Biochemist: Which surface of the target does this nanobody cover? The target is an ATP-cone domain-containing protein from a Candidatus Parcubacteria bacterium.

Target sequence: MITVIKKGGEVEAFNLNKIKKSLVSVIERTDLSQEKKNEIVEKITKKILKFAKRRKEIFTSEIEALILMELEKECSQAMKIWREYRLAKVENP

Starting nanobody: QVQLQESGGGLVQAGGSLRLSCAASGNTSDFSGVGWYRQAPGKEREFVAAILRDGTANYADSVKGRFTISRDNAKNTVYLQMNSLKPEDTAVYYCASGIDFYWGQGTQVTVSS

Structural biologist: A mostly helical face, where the target's hydrophobic F51, L66, L68 and M69 lie among charged residues such as K47, E70, E72, K73 and R83. The nanobody meets it with its three CDR loops and part of its framework, numbered sequentially along the chain. All structures and outcomes here are computed, and none is confirmed by experiment.

Biochemist: Each round is compared with the best design so far, the parent sequence. What does the replacement G98A do in the binder's CDR3?

Structural biologist: It is computed to be strongly unfavorable. The glycine only grazes the target's M69, E70 and K73, yet adding a methyl group leaves no reliable binding pose. The site may be cramped, or the loop may need glycine's backbone freedom.

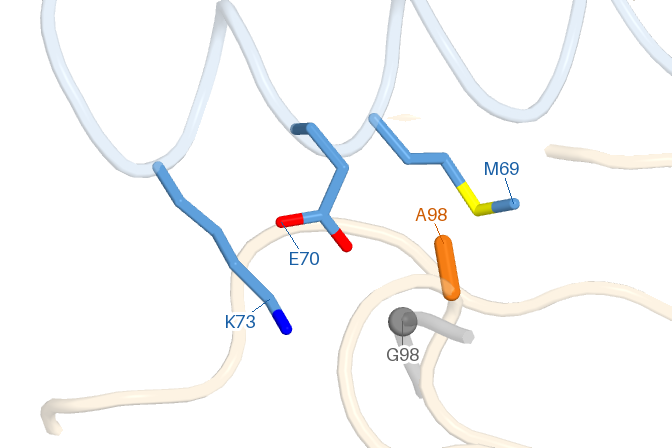
G98A overlaid on the parent's pose near target M69, E70 and K73, with the old side chain gray, the new one orange and target residues blue. Here and below, any dashes link polar atoms that lie close in one sampled model; the text follows the consensus of the predictions, so the two can differ.

Biochemist: And G98D?

Structural biologist: That too is computed to be very unfavorable, with no dependable pose. Aspartate could in principle pair with the target's K73, but it also brings bulk and negative charge toward E70.

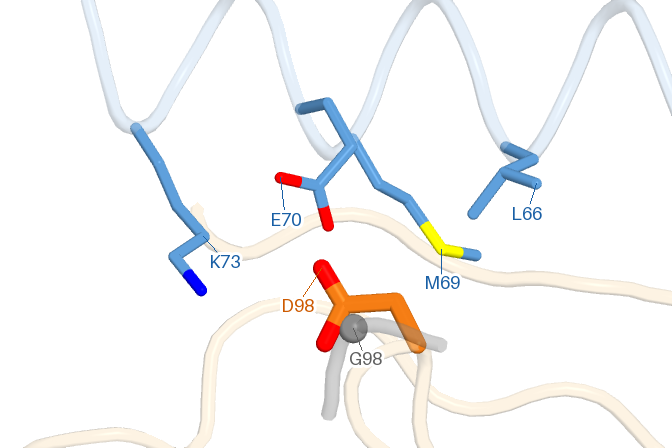
G98D with target L66, M69, E70 and K73.

Biochemist: What about G33D, in CDR1?

Structural biologist: It is computed to be highly unfavorable. The glycine's backbone hydrogen-bonds to the target's E72, whereas the variant has no trustworthy placement. An acid beside E72 and the hydrophobic M69 is plausibly a poor match.

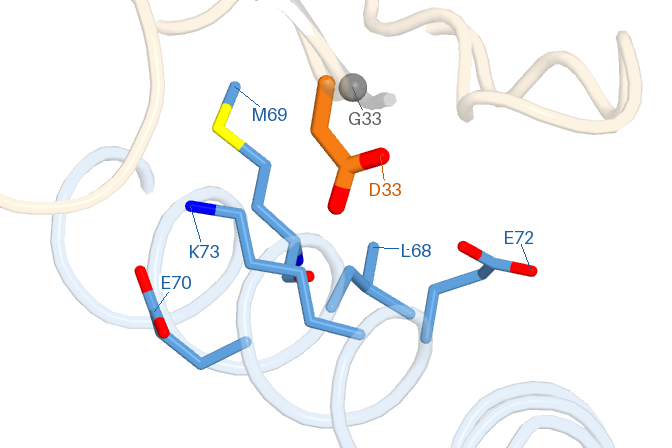
G33D with target M69, E70, E72 and K73.

Biochemist: How does D54L fare in CDR2?

Structural biologist: The replacement is computed to be strongly unfavorable. The binder's D54 forms a salt bridge with the target's R83 while sitting near the like-charged E72. Leucine can do neither, and the pose becomes uncertain, suggesting that the bridge outweighs the repulsion.

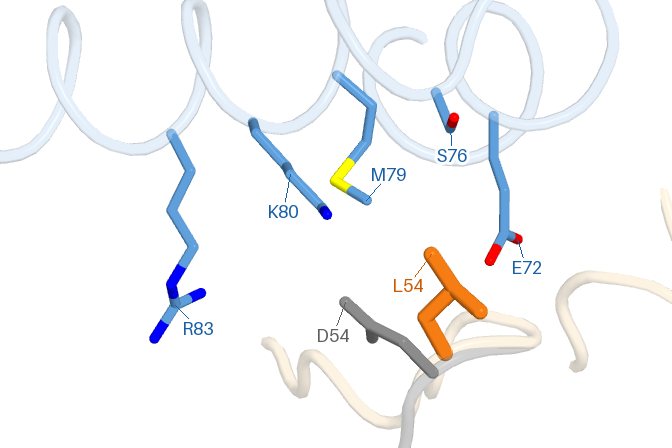
D54L with target E72, M79 and R83.

Biochemist: Then G33L?

Structural biologist: It is computed to be unfavorable, though less so than aspartate. Again no convincing pose replaces the one with glycine bonded to the target's E72, so charge is probably not the only difficulty here.

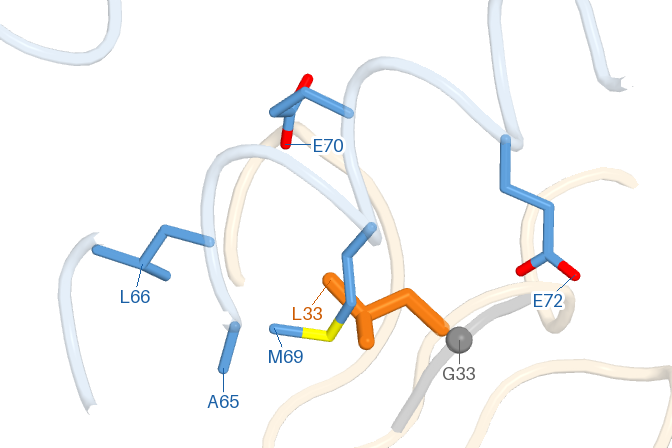
G33L overlaid on the parent's pose near target M69, E70 and E72.

Biochemist: What happens with R53L, in CDR2?

Structural biologist: That is computed to be neutral, and the parent sequence stays. Both residues bond to the target's E72 through the backbone, which may be why the side chain matters little. The binder's F47 and D61 lose contact with target S61 and K7, respectively, at no evident cost.

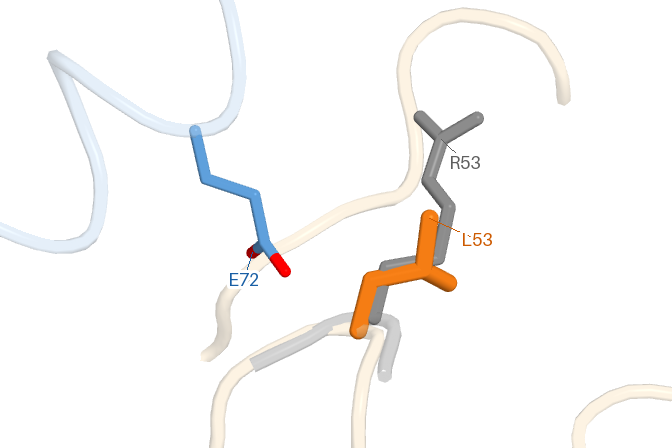
R53L with target E72.

Biochemist: And S32Q/G33R/T56D together?

Structural biologist: The set is computed to be very unfavorable. In the parent, the binder's S32 brushes target E72 and K73, G33 bonds to E72, and T56 hydrogen-bonds to R83. The new charges look complementary on paper, but no credible complex emerges, and the blame cannot be apportioned.

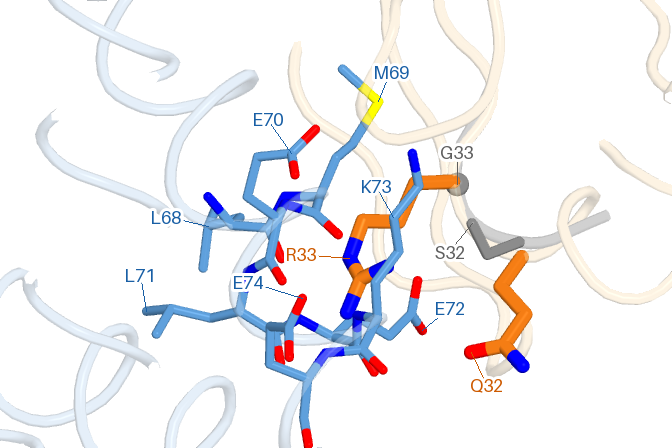
S32Q/G33R overlaid on the parent's pose near target M69, E72 and K73.

Biochemist: What does N58L do in CDR2?

Structural biologist: It is computed to be favorable and joins the parent sequence. Asparagine hardly reaches the target's E64, A65 and L68, while leucine rests against E64 and L68. A nonpolar side chain probably covers this partly hydrophobic patch better. The binder's I99 also gains contact with target I48.

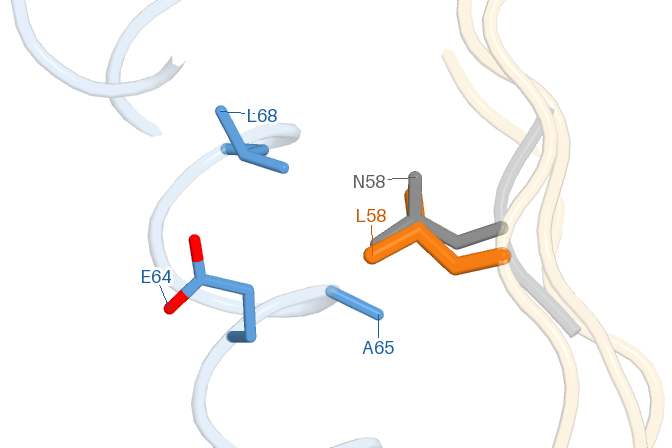
N58L with target E64, A65 and L68.

Biochemist: How about I99L, in CDR3?

Structural biologist: This one is computed to be neutral, so isoleucine stays. Leucine keeps the contacts with target K47, F51, L66 and E70, and the backbone hydrogen bond to E70. It loses I48, and the binder's L58 loses target E64, but either aliphatic shape seems to serve.

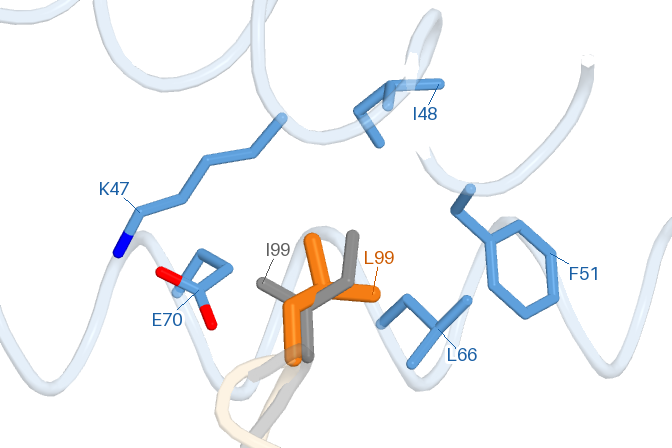
I99L with target K47, I48, F51, L66 and E70.

Biochemist: And the combination S32R/G98Y/D100Q?

Structural biologist: It is computed to be heavily unfavorable, without a reliable pose. The original residues only skim the target: S32 at K73, G98 at M69 and E70, and D100 at K47 and K73. Tyrosine at 98 is a suspect, given the earlier rounds, but is not isolated.

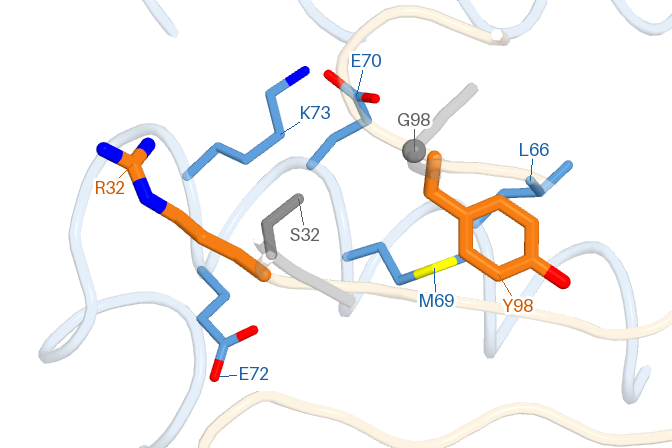
S32R/G98Y overlaid on the parent's pose near target M69, E70 and K73.

Biochemist: What about G33P?

Structural biologist: Proline is computed to be strongly favorable and is carried forward. In this parent the glycine makes only glancing contact with target M69 and E72, whereas proline nestles against M69 and K73. Its compact ring may fill the space while stiffening CDR1.

The framework contacts shift too. The binder's Y37 gains target F51 and L66, and its E44 gains R54 while giving up a salt bridge to R55. The binder's F47 and L52 lose target S61 and L68, respectively.

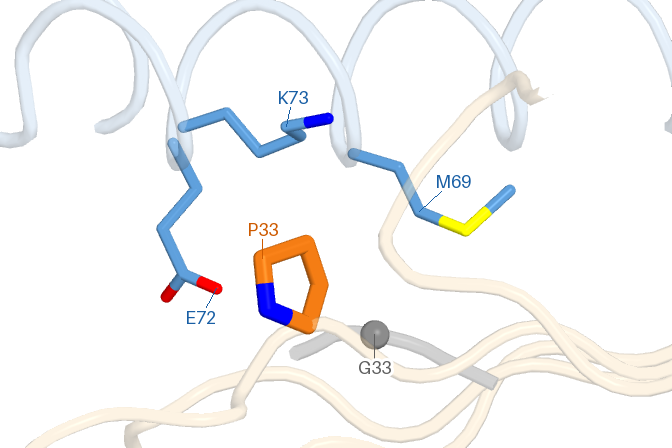
G33P with target M69, E72 and K73.

Biochemist: And next door, V34L?

Structural biologist: That is computed to be very unfavorable, and the pose becomes uncertain. Valine scarcely touches the target's M69, so the contacts don't explain it. The larger residue might disturb the nanobody's own packing.

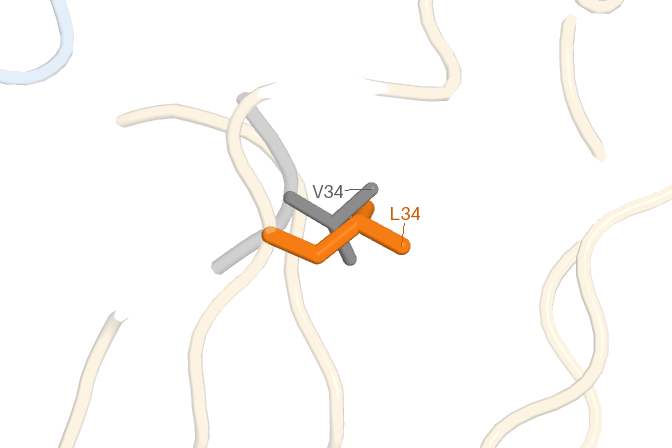
V34L, with no target residue close enough to be drawn.

Biochemist: What comes of T56F/S97R/F101I?

Structural biologist: Together they are computed to be favorable, and all three enter the parent sequence. At binder position 56, a hydrogen bond to target R83 gives way to phenylalanine lying against it, a common aromatic–arginine pairing. R97 loses serine's backbone bond to target K73 and only brushes it, and I101 gives up phenylalanine's contacts with K47 and K50.

Meanwhile the binder's S32 gains a hydrogen bond to target E72, P33 gains contact with E72, and L52 with M79. No single replacement can take the credit.

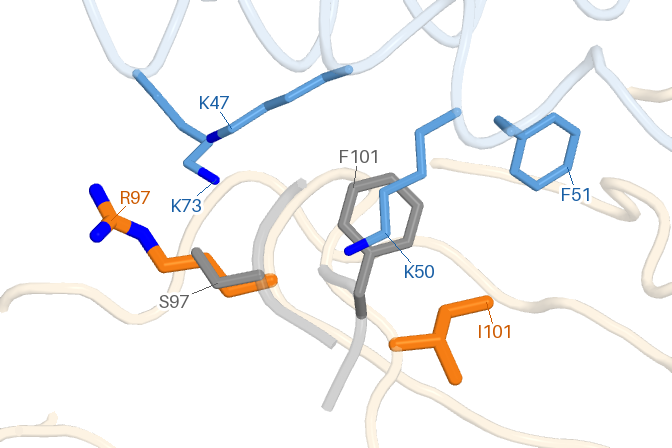
S97R/F101I with target K47, K50, F51 and K73.

Biochemist: And D54F/Y59F/G98D?

Structural biologist: The trio is computed to be strongly unfavorable, with no dependable pose. It removes the binder's salt bridge to target R83, alters a tyrosine that grazes target S61, and puts an acid near E70. Replacements at 54 and 98 were each costly alone, so little can be concluded about Y59F.

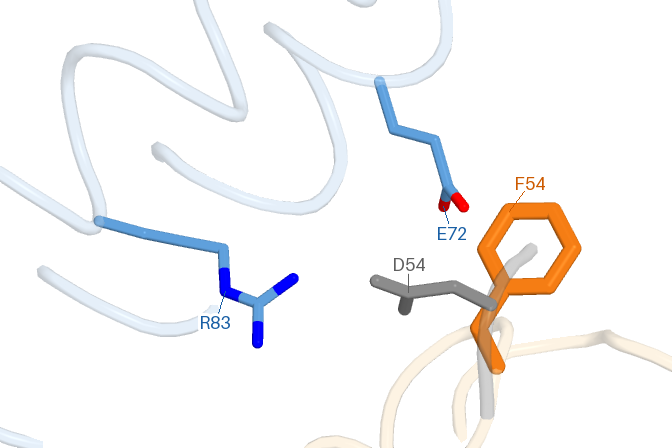
D54F with target E72 and R83.

Biochemist: How does G98S compare with the parent?

Structural biologist: It is computed to be unfavorable. Serine adds a hydrogen bond to target E70, the binder's R53 gains a salt bridge to E72, and L52 regains L68. However, the binder's S32 loses its bond to E72, and Y37 leaves target F51 and L66. Even a small side chain here seems to shift the interface at a net cost.

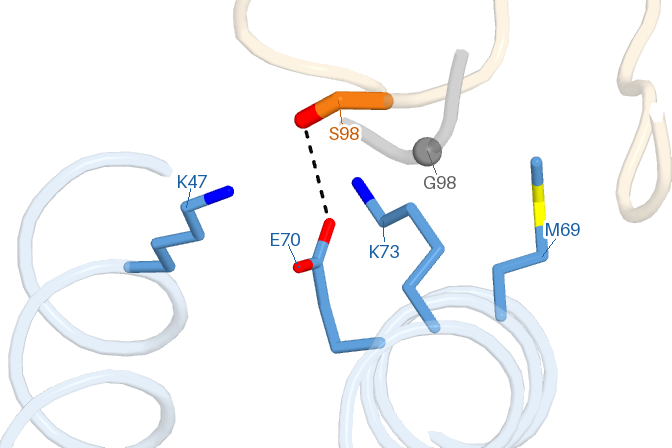
G98S with target M69, E70 and K73.

Biochemist: What about P33F?

Structural biologist: Phenylalanine is computed to be highly unfavorable. Proline sits against the target's M69, E72 and K73, while the aromatic variant has no reliable placement. As with leucine, hydrophobicity alone appears insufficient, and the ring is probably too large.

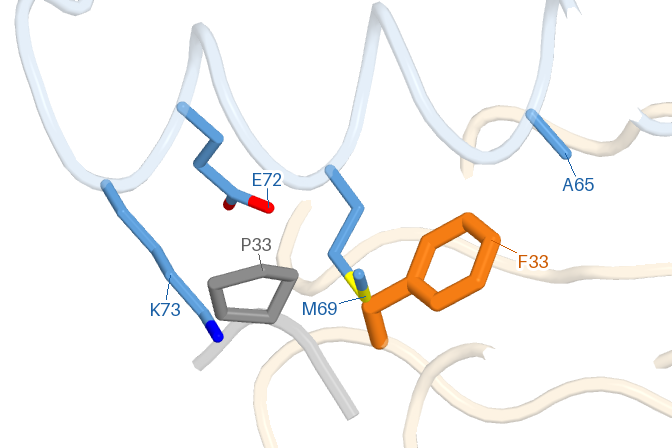
P33F with target M69, E72 and K73.

Biochemist: And G35H, also in CDR1?

Structural biologist: It is computed to be very unfavorable, with no trustworthy pose. The glycine makes only faint contact with the target's M69, but that need not mean there is spare room. Histidine may crowd that helix.

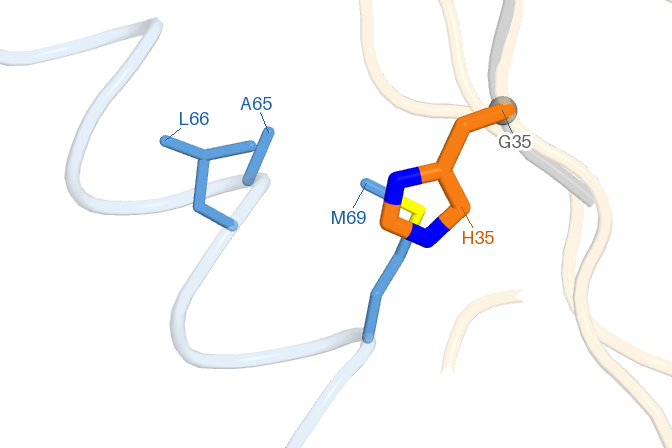
G35H overlaid on the parent's pose near target A65, L66 and M69.

Biochemist: What happens with P33G?

Structural biologist: The reversal is computed to be strongly unfavorable. Glycine recovers a backbone bond to target E72 but gives up proline's packing against M69, E72 and K73. The binder's E44 regains its salt bridge to target R55, and L52 and L58 regain L68 and E64. Yet its S32 loses E72 and Y37 loses F51 and L66, which supports the idea that proline helps seat the wider interface.

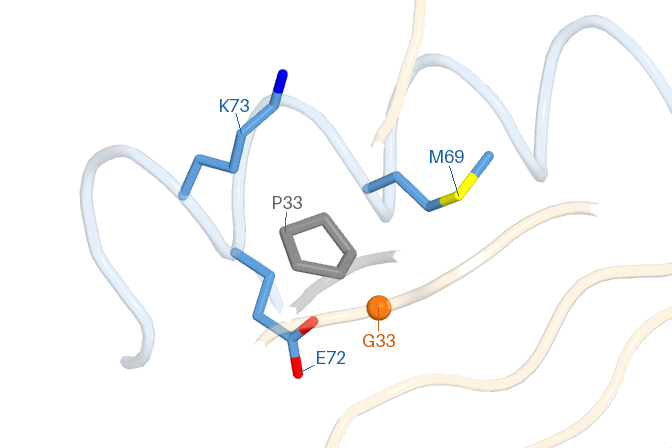
P33G with target M69, E72 and K73.

Biochemist: And I99D?

Structural biologist: That is computed to be sharply unfavorable. Aspartate forms salt bridges with target K47 and K73, but sits near the like-charged E70 and loses isoleucine's packing against K47, L66 and E70, along with the backbone bond. The binder's Y37 also loses target F51 and L66, and E44 loses R54. Since leucine was tolerated, this site appears to need nonpolar bulk more than charge pairing.

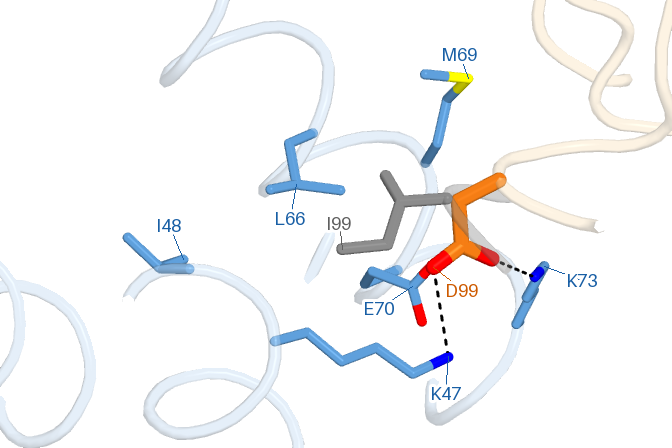
I99D with target K47, L66, E70 and K73.

Biochemist: Which design is best overall?

Structural biologist: The one carrying G33P/T56F/N58L/S97R/F101I. It is computed to be far more favorable than the start, with a confidently predicted interface.

Its sequence is: QVQLQESGGGLVQAGGSLRLSCAASGNTSDFSPVGWYRQAPGKEREFVAAILRDGFALYADSVKGRFTISRDNAKNTVYLQMNSLKPEDTAVYYCARGIDIYWGQGTQVTVSS

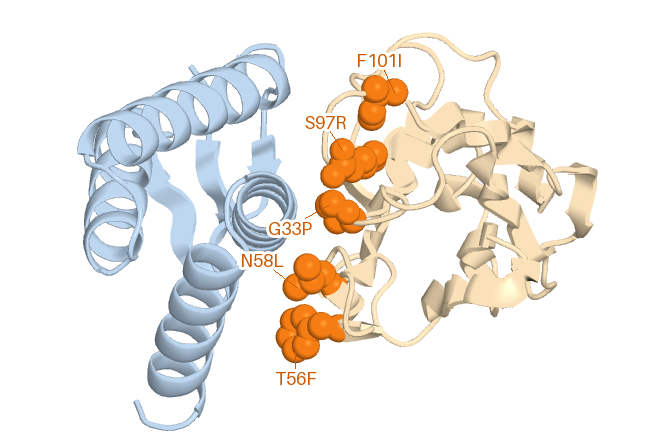
The final complex, with the target pale blue, the binder pale orange and side chains that differ from the start as orange spheres.

Biochemist: So what does this target want from a binder?

Structural biologist: The predictions favor close, nonpolar coverage around the target's M69, supplied by the binder's P33, F47, A50 and L52. Proline is the best residue tried at binder position 33. Leucine suits 58, beside target L68, and isoleucine or leucine suits 99, against L66. Framework Y37 covers target F51 and L66, though it is never varied.

For polar contacts, the predictions favor keeping the binder's D54 paired with target R83. Its S32 and the backbone of R53 bond to target E72, and D100 bridges to K47 and K73, although their separate worth is untested. F56 is supported only as part of a group.

The predictions also favor leaving the binder's V34, G35 and G98 alone, and avoiding large side chains at 33 and acids at 33, 98 or 99. Here, a new hydrogen bond or salt bridge is not predicted to make up for lost hydrophobic packing.